# An antibody Fv against a DUF2795 protein from Methanocella

The site on this DUF2795 domain-containing protein from Methanocella poses a mixed chemical problem. One helix presents several lysines, each a positive charge on a long, greasy stem, while the adjoining surface offers isoleucine, tryptophan and exposed backbone. A binder has to accommodate both charged and nonpolar groups within a small area.

Target sequence: MASIIAKVSKSLKGIHFPADKGKCVEYAKKNSAPDDVLDTLKHIPDEEYDSMAGVWHAVGQMKH

Starting antibody: VH: EVKLEESGGGLVQPGGSMKLSCVASGITYPPPGMSWVRQSPEKGLEWVAEIELVTRSYATHYAASVKGRFTISRDDSKSSVYLQMNNLRPEDTGIYYCTTNSVDVPYFQYWGQGTSLTVSS VL: DIVLTQSPASLAVSLGQRATISCRASESVQEGNFVDLNWFQQRPGQPPKLLIYAADDLASGVPARFSGSGSGTDFSLNIHPMEEDDTAMYFCQQDDDYPYTFGGGTKLEIK

Structure prediction before any mutation:
């Protein structure tokens, strides 16, 4: 499997920013994202993200 | 406009070392990672190494043929990624490209023009 | 390692006709709706250029006469109508698992 950041990127393909955590999780669920992606997104800070790069940074700062 | 420029290639004897550089410009975001891909007539296109750019660990990944001999690294202050190549073999001969993602998807969207490496006696 | 096998190795197509290039993966490069199979064009003296990602999504700036299809282990690149500028090498590539791998390439020429 590709890295978690790659999986998150694929699961959020086409999402409109700005998007908050809830919107990211809901969008990923709609795209049938794997459980590890959903768990990751559920644990990013609950704030509004302006871009995919912001989501990548939030995921990258998480401990696994 | 994203541009990648490789440098550092040349002629080296078997067993020698070489360091390649890739300088990125026009990036307004850190991409998720950067990779080296090489090309030769005998083996075609071959992914060599990747460094993750947005994780705390800056995890690295290597093709089996280069693991233990090659080291990918980064210098954010210079917007650069490097490939240190030790104990070079004739099979390492080829054109080395750096490549990275677009802003939205983790696919090899941007490529440099390549730098040539020849490993020969 | 996931092996990608392209066929044919070489193909000559008349202007205006359809070119079809196949790529078969040694194991699935698809997880649910996520397909990790991409197509590249390489003209002589140039780096590879991304044409198609995720099996069937056109990269920015790529003409609509290029299309991709397939799922699981079997994939195709279609070019219709064939134009002079399409003379190049074509490679499939997977990014499903490390190491990322490329197909052996298909040389496409005007007949």
């Amino acid at each position: 499997m590709a890295s978690i950041i790659a999986k998150v990127s694929k699961s959020l393909k086409g999402i409109h920013f700005p998007a908050d955590k809830g919107k990211c999780v809901e969008y990923a669920k709609k795209n049938s994202a794997p459980d590890d992606v959903l768990d990751t997104l559920k644990h990013i800070p609950d704030e509004e993200y302006d871009s995919m790069a912001g989501v990548w940074h939030a995921v990258g700062q998480m401990k696994h | 406009e994203v541009k990648l420029e490789e440098s550092g290639g040349g002629l080296v004897q078997p067993g020698g070392s070489m360091k390649l550089s890739c300088v990125a410009s026009g990036i307004t975001y850190p991409p998720p990672g950067m990779s080296w891909v090489r090309q030769s007539p005998e083996k075609g296109l071959e992914w060599v190494a990747e460094i993750e750019l947005v994780t705390r660990s800056y995890a690295t990944h290597y093709a089996a043929s280069v693991k233990g001999r090659f080291t990918i690294s980064r210098d954010d202050s210079k917007s650069s990624v490097y490939l240190q190549m030790n104990n070079l073999r004739p099979e390492d001969t080829g054109i080395y490209y750096c490549t990275t993602n677009s802003v939205d998807v983790p696919y090899f969207q941007y490529w440099g023009q390549g730098t040539s490496l020849t490993v020969s006696s | 390692d996931i092996v990608l096998t392209q066929s044919p190795a070489s193909l000559a197509v008349s202007l205006g006709q359809r070119a079809t290039i196949s790529c078969r993966a040694s194991e699935s490069v698809q997880e649910g709706n996520f397909v990790d199979l991409n197509w590249f064009q390489q003209r002589p003296g140039q780096p590879p250029k991304l044409l198609i990602y995720a099996a069937d999504d056109l990269a920015s700036g790529v003409p609509a006469r290029f299309s991709g299809s397939g799922s699981g282990t079997d994939f195709s690149l279609n070019i219709h109508p064939m134009e002079e500028d399409d003379t190049a090498m074509y490679f499939c590539q997977q990014d499903d698992d490390y190491p990322y791998t490329f197909g052996g390439g298909t040389k496409l020429e005007i007949k």

All structures and binding effects described here are computed, and none has been measured. Numbering runs sequentially along each chain rather than following an antibody scheme. Binder residues always carry VH or VL; unlabelled residues belong to the target.

In the starting model, VL Asp36 and VL Asp95 form salt bridges with Lys10, and VL Asp57 pairs with Lys13. VH Pro32 rests on Ile5 and Trp56, while VH Pro106 lies along Ala6, Ser9 and Lys10. Each mutant is compared with the parent sequence, meaning the best design so far.

## VH Arg56→Ile and VL Asp97→Glu

This pair is predicted to be harmless but no help, and the parent sequence stays. VH Arg56, in CDR-H2, hydrogen-bonds to Gly60 and Gln61 but sits near the like charge of Lys63. Isoleucine gives up both the bonds and the repulsion, which may offset each other. In CDR-L3, the longer VL Glu97 loses the hydrogen bond to the Met1 backbone.

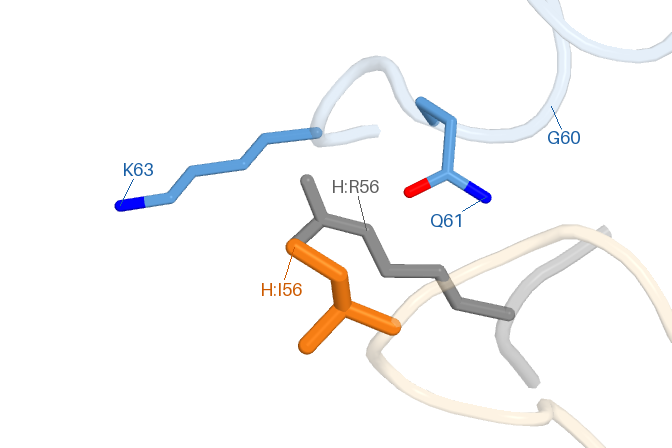
VH Arg56→Ile near Gly60, Gln61 and Lys63, with the old side chain gray, the new one orange and target residues blue. Only one of the repeated predictions is pictured each time, with dashes for its possible hydrogen bonds; the text goes by what most predictions agree on, which may be fewer bonds.

## VH Tyr29→Phe, VH Arg56→His and VL Phe34→Met

The modelled interface deteriorates. In the parent sequence, VH Tyr29 touches Ala53, and VL Phe34 in CDR-L1 covers Lys10, Ser11 and Asn31. The mutant cannot be placed reliably on the target, so the responsible mutation is unknown.

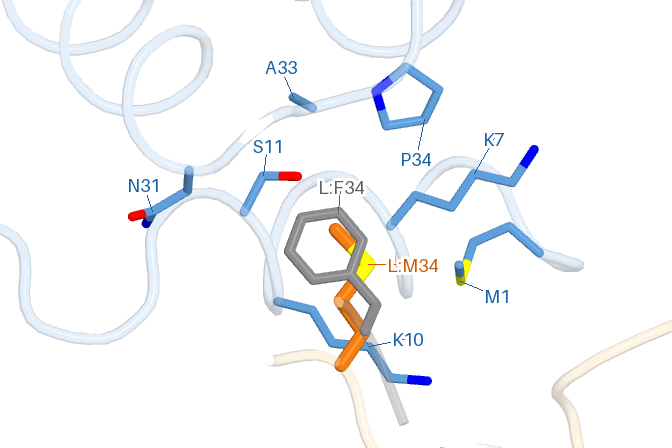
VL Phe34→Met with Lys7, Lys10, Ser11, Asn31 and Pro34.

## VH Glu52→Met, VH Arg56→Tyr and VH Pro106→Ser

These mutations are computed to be unfavorable and leave the binding geometry uncertain. VH Glu52 only grazes Ser3, whereas VH Pro106 in CDR-H3 lies directly against the lysine-bearing helix. Serine may cost nonpolar surface and loop rigidity, though its effect is not isolated.

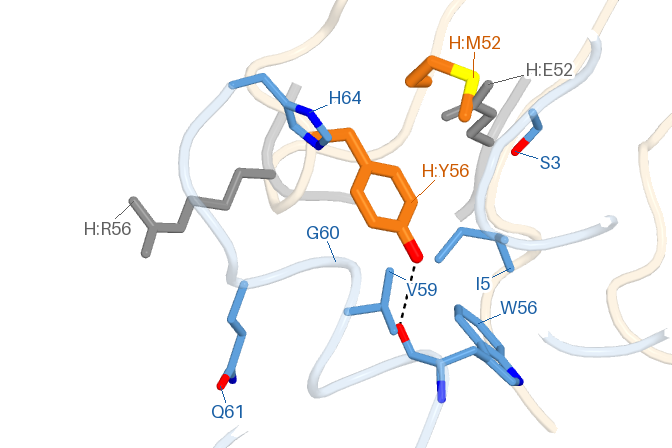
VH Arg56→Tyr and VH Glu52→Met with Ser3, Ile5, Trp56, Gly60 and Gln61.

## VH Thr55→Ala, VH Arg56→Ala and VL Tyr98→Gly

Shortening these side chains is predicted to be harmful. VH Thr55 had only brushed Ile5 and Gly60, and VL Tyr98 had brushed Ser3. They might help shape their loops, but the mutant yields no dependable model in which to check.

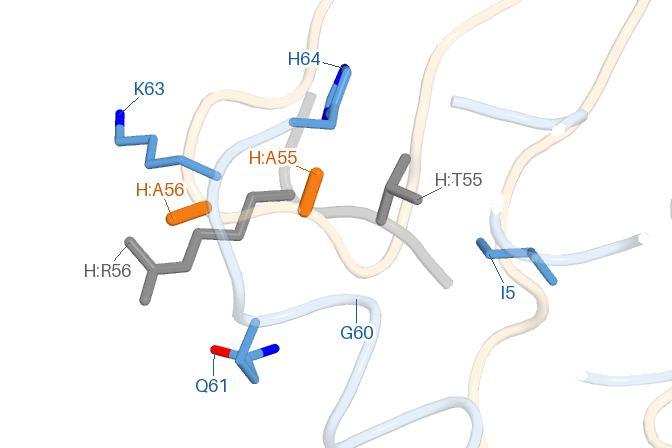
VH Arg56→Ala and VH Thr55→Ala with Ile5, Gly60, Gln61 and Lys63.

## VH Arg56→Gln and VL Glu31→Trp

The modelled interface is about as good as before, so neither mutation is kept. VH Gln56 retains the bonds to the Gly60 and Gln61 backbone without a positive charge. VL Trp31 lies against Lys7 and Pro34, where glutamate had touched Met1. Together with the isoleucine mutant, this suggests that the arginine is dispensable.

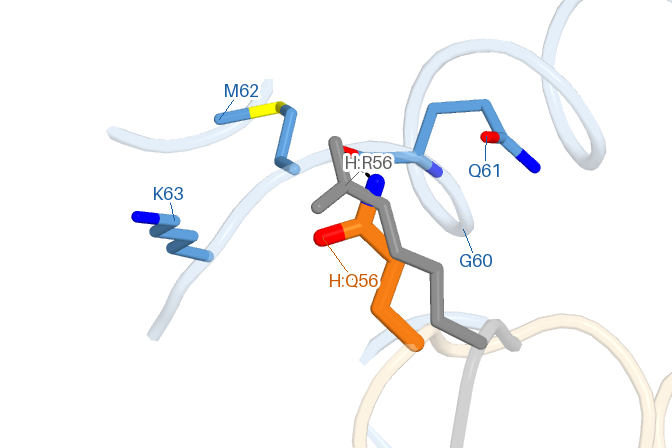
VH Arg56→Gln with Gly60, Gln61, Met62 and Lys63.

## VH Gly33→Phe and VL Phe34→Leu

The modelled interface improves, and this mutant becomes the parent sequence. VL Leu34 keeps Lys10 and Ser11, gives up Asn31, and reaches Lys7 and Pro34. A compact, branched side chain plausibly fits between the lysine stems better than a flat ring. VL Glu31 also gains a salt bridge with Lys7. VH Phe33, in CDR-H1, makes no lasting target contact in this model, but it cannot be denied a share of the gain.

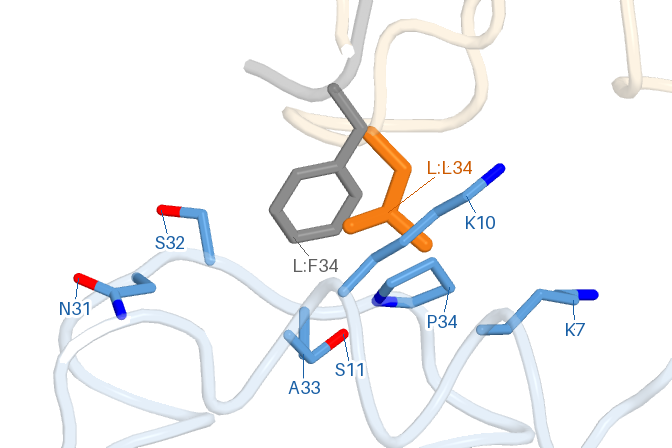
VL Phe34→Leu with Lys7, Lys10, Ser11, Asn31 and Pro34.

## VH Asp104→Met and VL Tyr100→Ile

This combination is computed to be unfavorable, with no trustworthy placement on the target. VH Asp104 had skimmed Met52 and Trp56, and VL Tyr100 had skimmed Ala2 and Ser3. Such faint contacts do not explain the loss; an effect on the CDR3 loops themselves is possible.

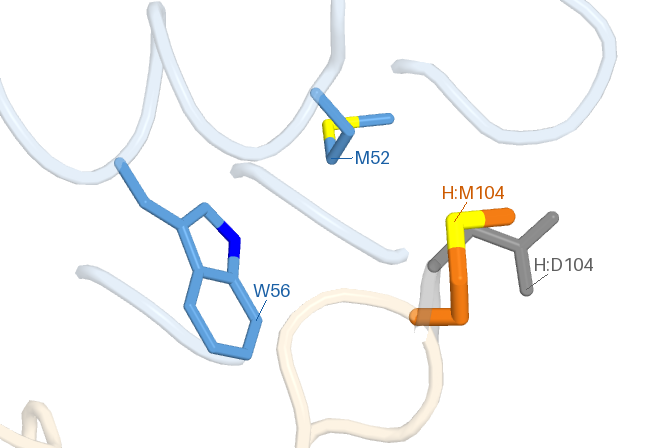
VH Asp104→Met with Met52 and Trp56.

## VL Glu31→Asp and VL Asn33→Gly

Both mutations are carried forward, as the pair is predicted to be helpful. VL Asp31 keeps the Lys7 salt bridge and the Pro34 contact. Its shorter side chain avoids the target's Asp36 here, although that proximity returns in later models. VL Gly33 replaces a hydrogen bond to the Asn31 backbone with a backbone-to-backbone bond to Ser32, perhaps because glycine lets the loop turn closer.

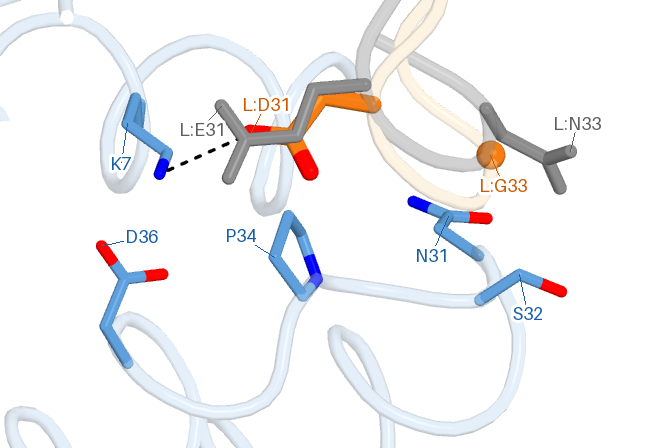
VL Glu31→Asp and VL Asn33→Gly with Lys7, Asn31, Ser32, Pro34 and the target's Asp36.

## VH Phe33→Leu, VH Asp104→Gly and VL Asp36→Leu

The modelled interface deteriorates sharply, and the mutant's position becomes uncertain. In the current parent sequence, VH Phe33 has settled against Ser3, Ile5 and Ala6, while VH Asp104 hardly reaches Met52. VL Leu36 cannot replace the aspartate's salt bridge with Lys10. Stranding that charge is a likely cost, but the smaller VH side chains could also contribute.

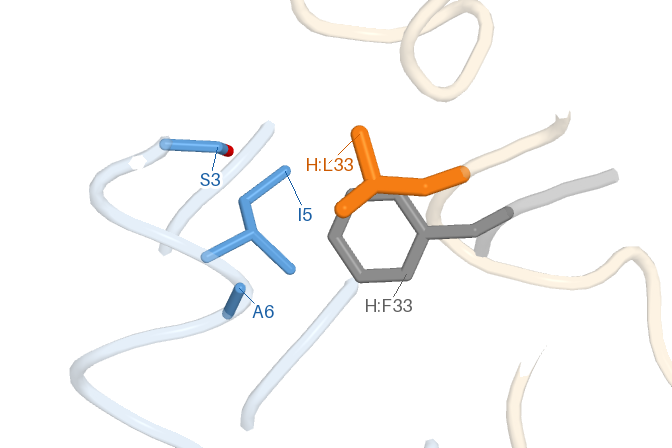
VH Phe33→Leu with Ser3, Ile5 and Ala6.

## VL Asp57→Tyr and VL Tyr98→Leu

The pair is predicted to be harmful. In CDR-L2, VL Tyr57 still touches Lys13 but cannot form the salt bridge. VL Leu98 loses the tyrosine's contact with Ala2 and only grazes Met1, while VH Phe33 slips off Ser3 and Ile5. Either lost charge pairing or looser packing could account for the result.

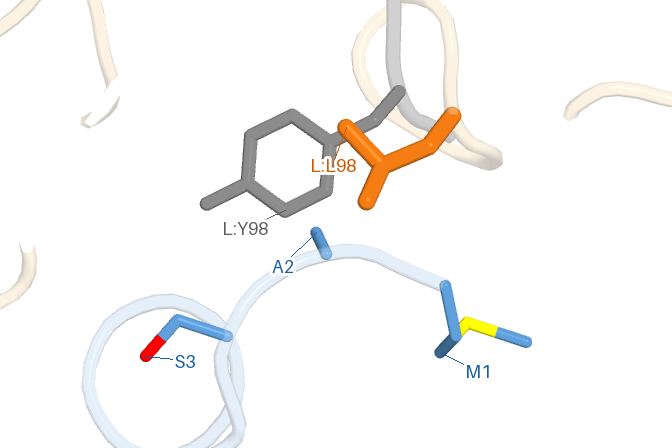
VL Tyr98→Leu with Met1, Ala2 and Ser3.

## VL Tyr100→Phe

This single mutation is computed to be strongly favorable and joins the parent sequence. The tyrosine, in CDR-L3, scarcely reached Ala2, and the phenylalanine has no persistent target contact, so the benefit appears indirect. VH Tyr107 leaves Lys10, lies against Ala6 and hydrogen-bonds to the Ser3 backbone, while VH Pro32 regains Ile5. Removing the hydroxyl may let neighboring loops settle. Keeping the ring may also matter, since the mutant with isoleucine here fared worse, albeit with a second mutation.

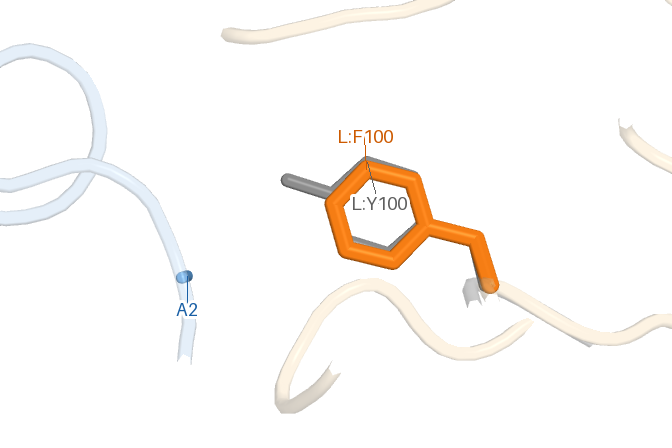
VL Tyr100→Phe with Ala2.

## VH Pro30→Thr, VH Arg56→Met and VL Leu37→Met

The modelled interface improves, and all three mutations are kept. VH Thr30 brushes Trp56 as proline did, and VL position 37 remains out of steady contact. VH Met56 drops the arginine's remaining contacts with Ile5 and Gly60, while neighboring VH Thr55 gains hydrogen bonds to the Gly60 and Gln61 backbone. That rearrangement may explain the gain. Charge removal alone is an unlikely explanation, because earlier neutral replacements brought no improvement.

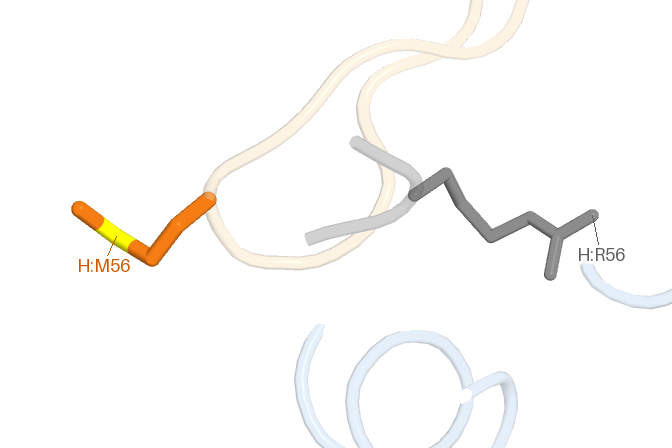
VH Arg56→Met, with the old binder laid onto the new pose and no target residue close enough to draw.

## VH Pro106→Asn and VL Leu34→Lys

These mutations are predicted to be very harmful. VH Asn106 keeps Ala6 and Lys10 and even adds a hydrogen bond to the Ala6 backbone. VL Lys34 loses Lys7 and Pro34, touching only Lys10. A positive charge among target lysines is probably costly, though losing the proline may matter too.

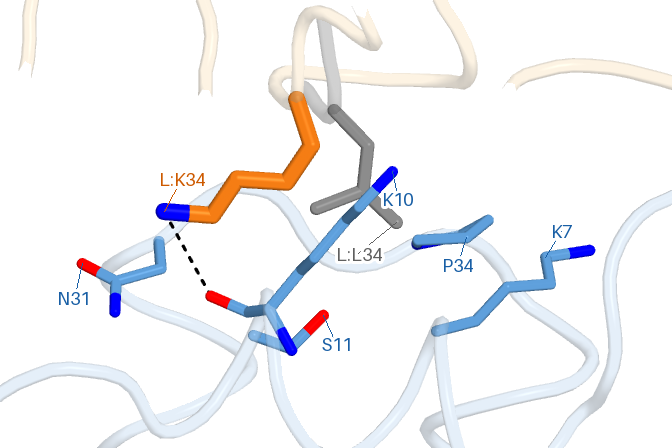
VL Leu34→Lys with Lys7, Lys10, Ser11, Asn31 and Pro34.

## VL Asp31→Glu, VL Gly33→Asn and VL Leu34→Asp

This CDR-L1 mutant is computed to be unfavorable. VL Glu31 holds the Lys7 salt bridge but loses Pro34, and VL Asn33 bonds to Ser32 without the backbone-to-backbone pairing. Despite its complementary charge, VL Asp34 forms no salt bridge and only grazes the leucine's former partners. The position seems to need nonpolar bulk more than charge.

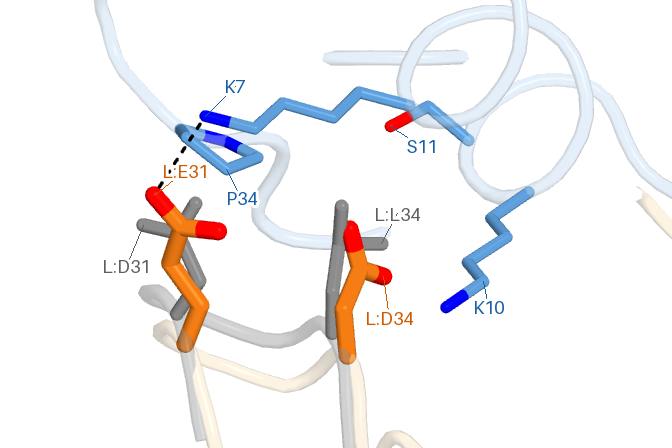
VL Leu34→Asp and VL Asp31→Glu with Lys7, Lys10, Ser11 and Pro34.

## VL Gly33→Asn, VL Leu34→Phe and VL Met37→Leu

Restoring these starting residues makes the modelled interface deteriorate. VL Phe34 covers Lys10, Ser11 and Pro34 but misses Lys7, and VL Asp31 loses Pro34. VL Asn33 again forfeits the backbone pairing with Ser32, while VL Leu37 stays clear of the target. This supports the glycine and leucine combination without separating their contributions.

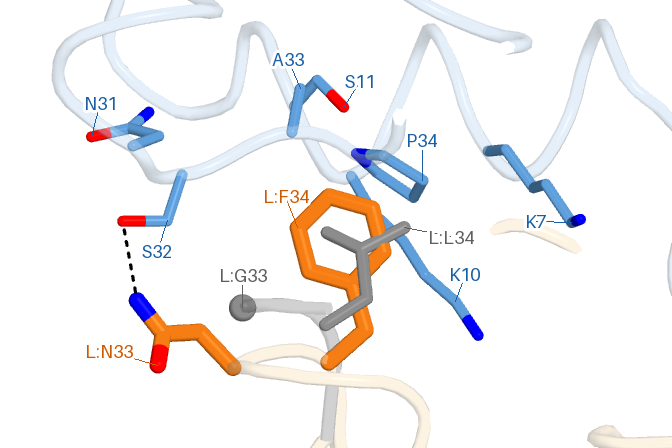
VL Leu34→Phe and VL Gly33→Asn with Lys7, Lys10, Ser11, Ser32 and Pro34.

## VH Pro106→Trp and VL Gly33→Asn

The pair is computed to be highly unfavorable. VH Trp106 adds Ser9 to the proline's contacts, but VH Thr55 loses its bonds to Gly60 and Gln61 as neighboring residues take over. VL Asn33 hardly reaches Asn31 and Ser32. The bulky ring may shift the whole binder, although the asparagine could share the blame.

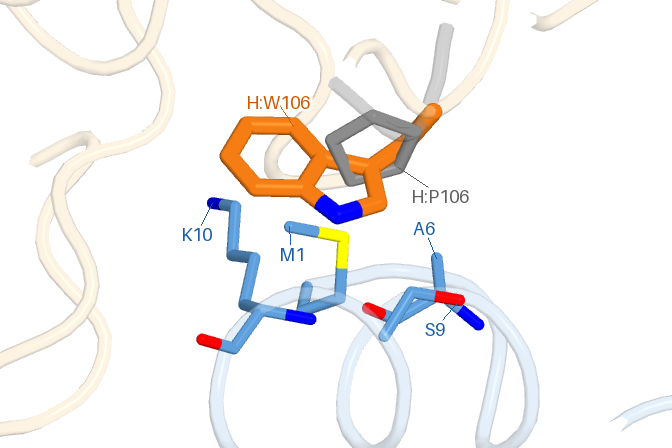
VH Pro106→Trp with Met1, Ala6, Ser9 and Lys10.

## The resulting design and what the target favors

The best design carries VH Pro30→Thr, Gly33→Phe and Arg56→Met, together with VL Glu31→Asp, Asn33→Gly, Phe34→Leu, Leu37→Met and Tyr100→Phe. Its interface is modelled with confidence and is predicted to be far better than the starting one.

Final antibody: VH: EVKLEESGGGLVQPGGSMKLSCVASGITYTPPFMSWVRQSPEKGLEWVAEIELVTMSYATHYAASVKGRFTISRDDSKSSVYLQMNNLRPEDTGIYYCTTNSVDVPYFQYWGQGTSLTVSS VL: DIVLTQSPASLAVSLGQRATISCRASESVQDGGLVDMNWFQQRPGQPPKLLIYAADDLASGVPARFSGSGSGTDFSLNIHPMEEDDTAMYFCQQDDDYPFTFGGGTKLEIK

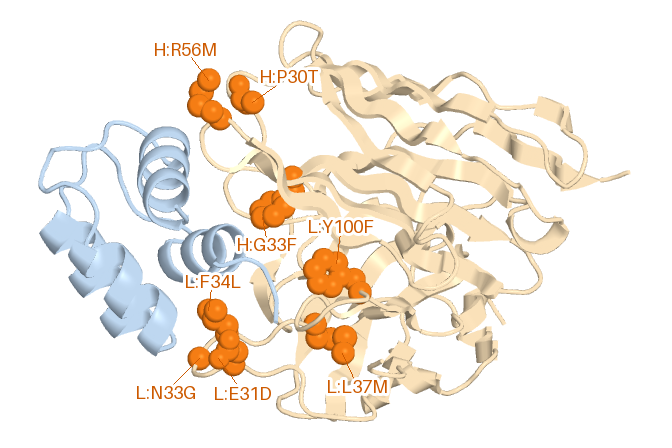
The whole final complex, with the target pale blue, the binder pale orange and side chains that differ from the start as orange spheres.

The predictions favor carboxylates at the lysine tips: VL Asp31 for Lys7, VL Asp36 and VL Asp95 for Lys10, VL Asp57 for Lys13, and VH Glu52 for Lys63. Against the lysine stems they favor compact nonpolar residues, namely VL Leu34 and VH Pro106. VH Pro32 and VH Phe33 cover the patch around Ile5, while VL Gly33, VL Asp96, VH Thr55 and VH Tyr107 bond to exposed target backbone. VH position 56 needs no positive charge. The clearest single preference is phenylalanine over tyrosine at VL position 100.

The predictions argue against a charge or an aromatic ring at VL position 34, restoring asparagine at VL position 33, replacing VH Pro106, and removing the acids that meet Lys10 and Lys13. These cautions come from combined mutations, so each is less certain than the preference for VL Phe100.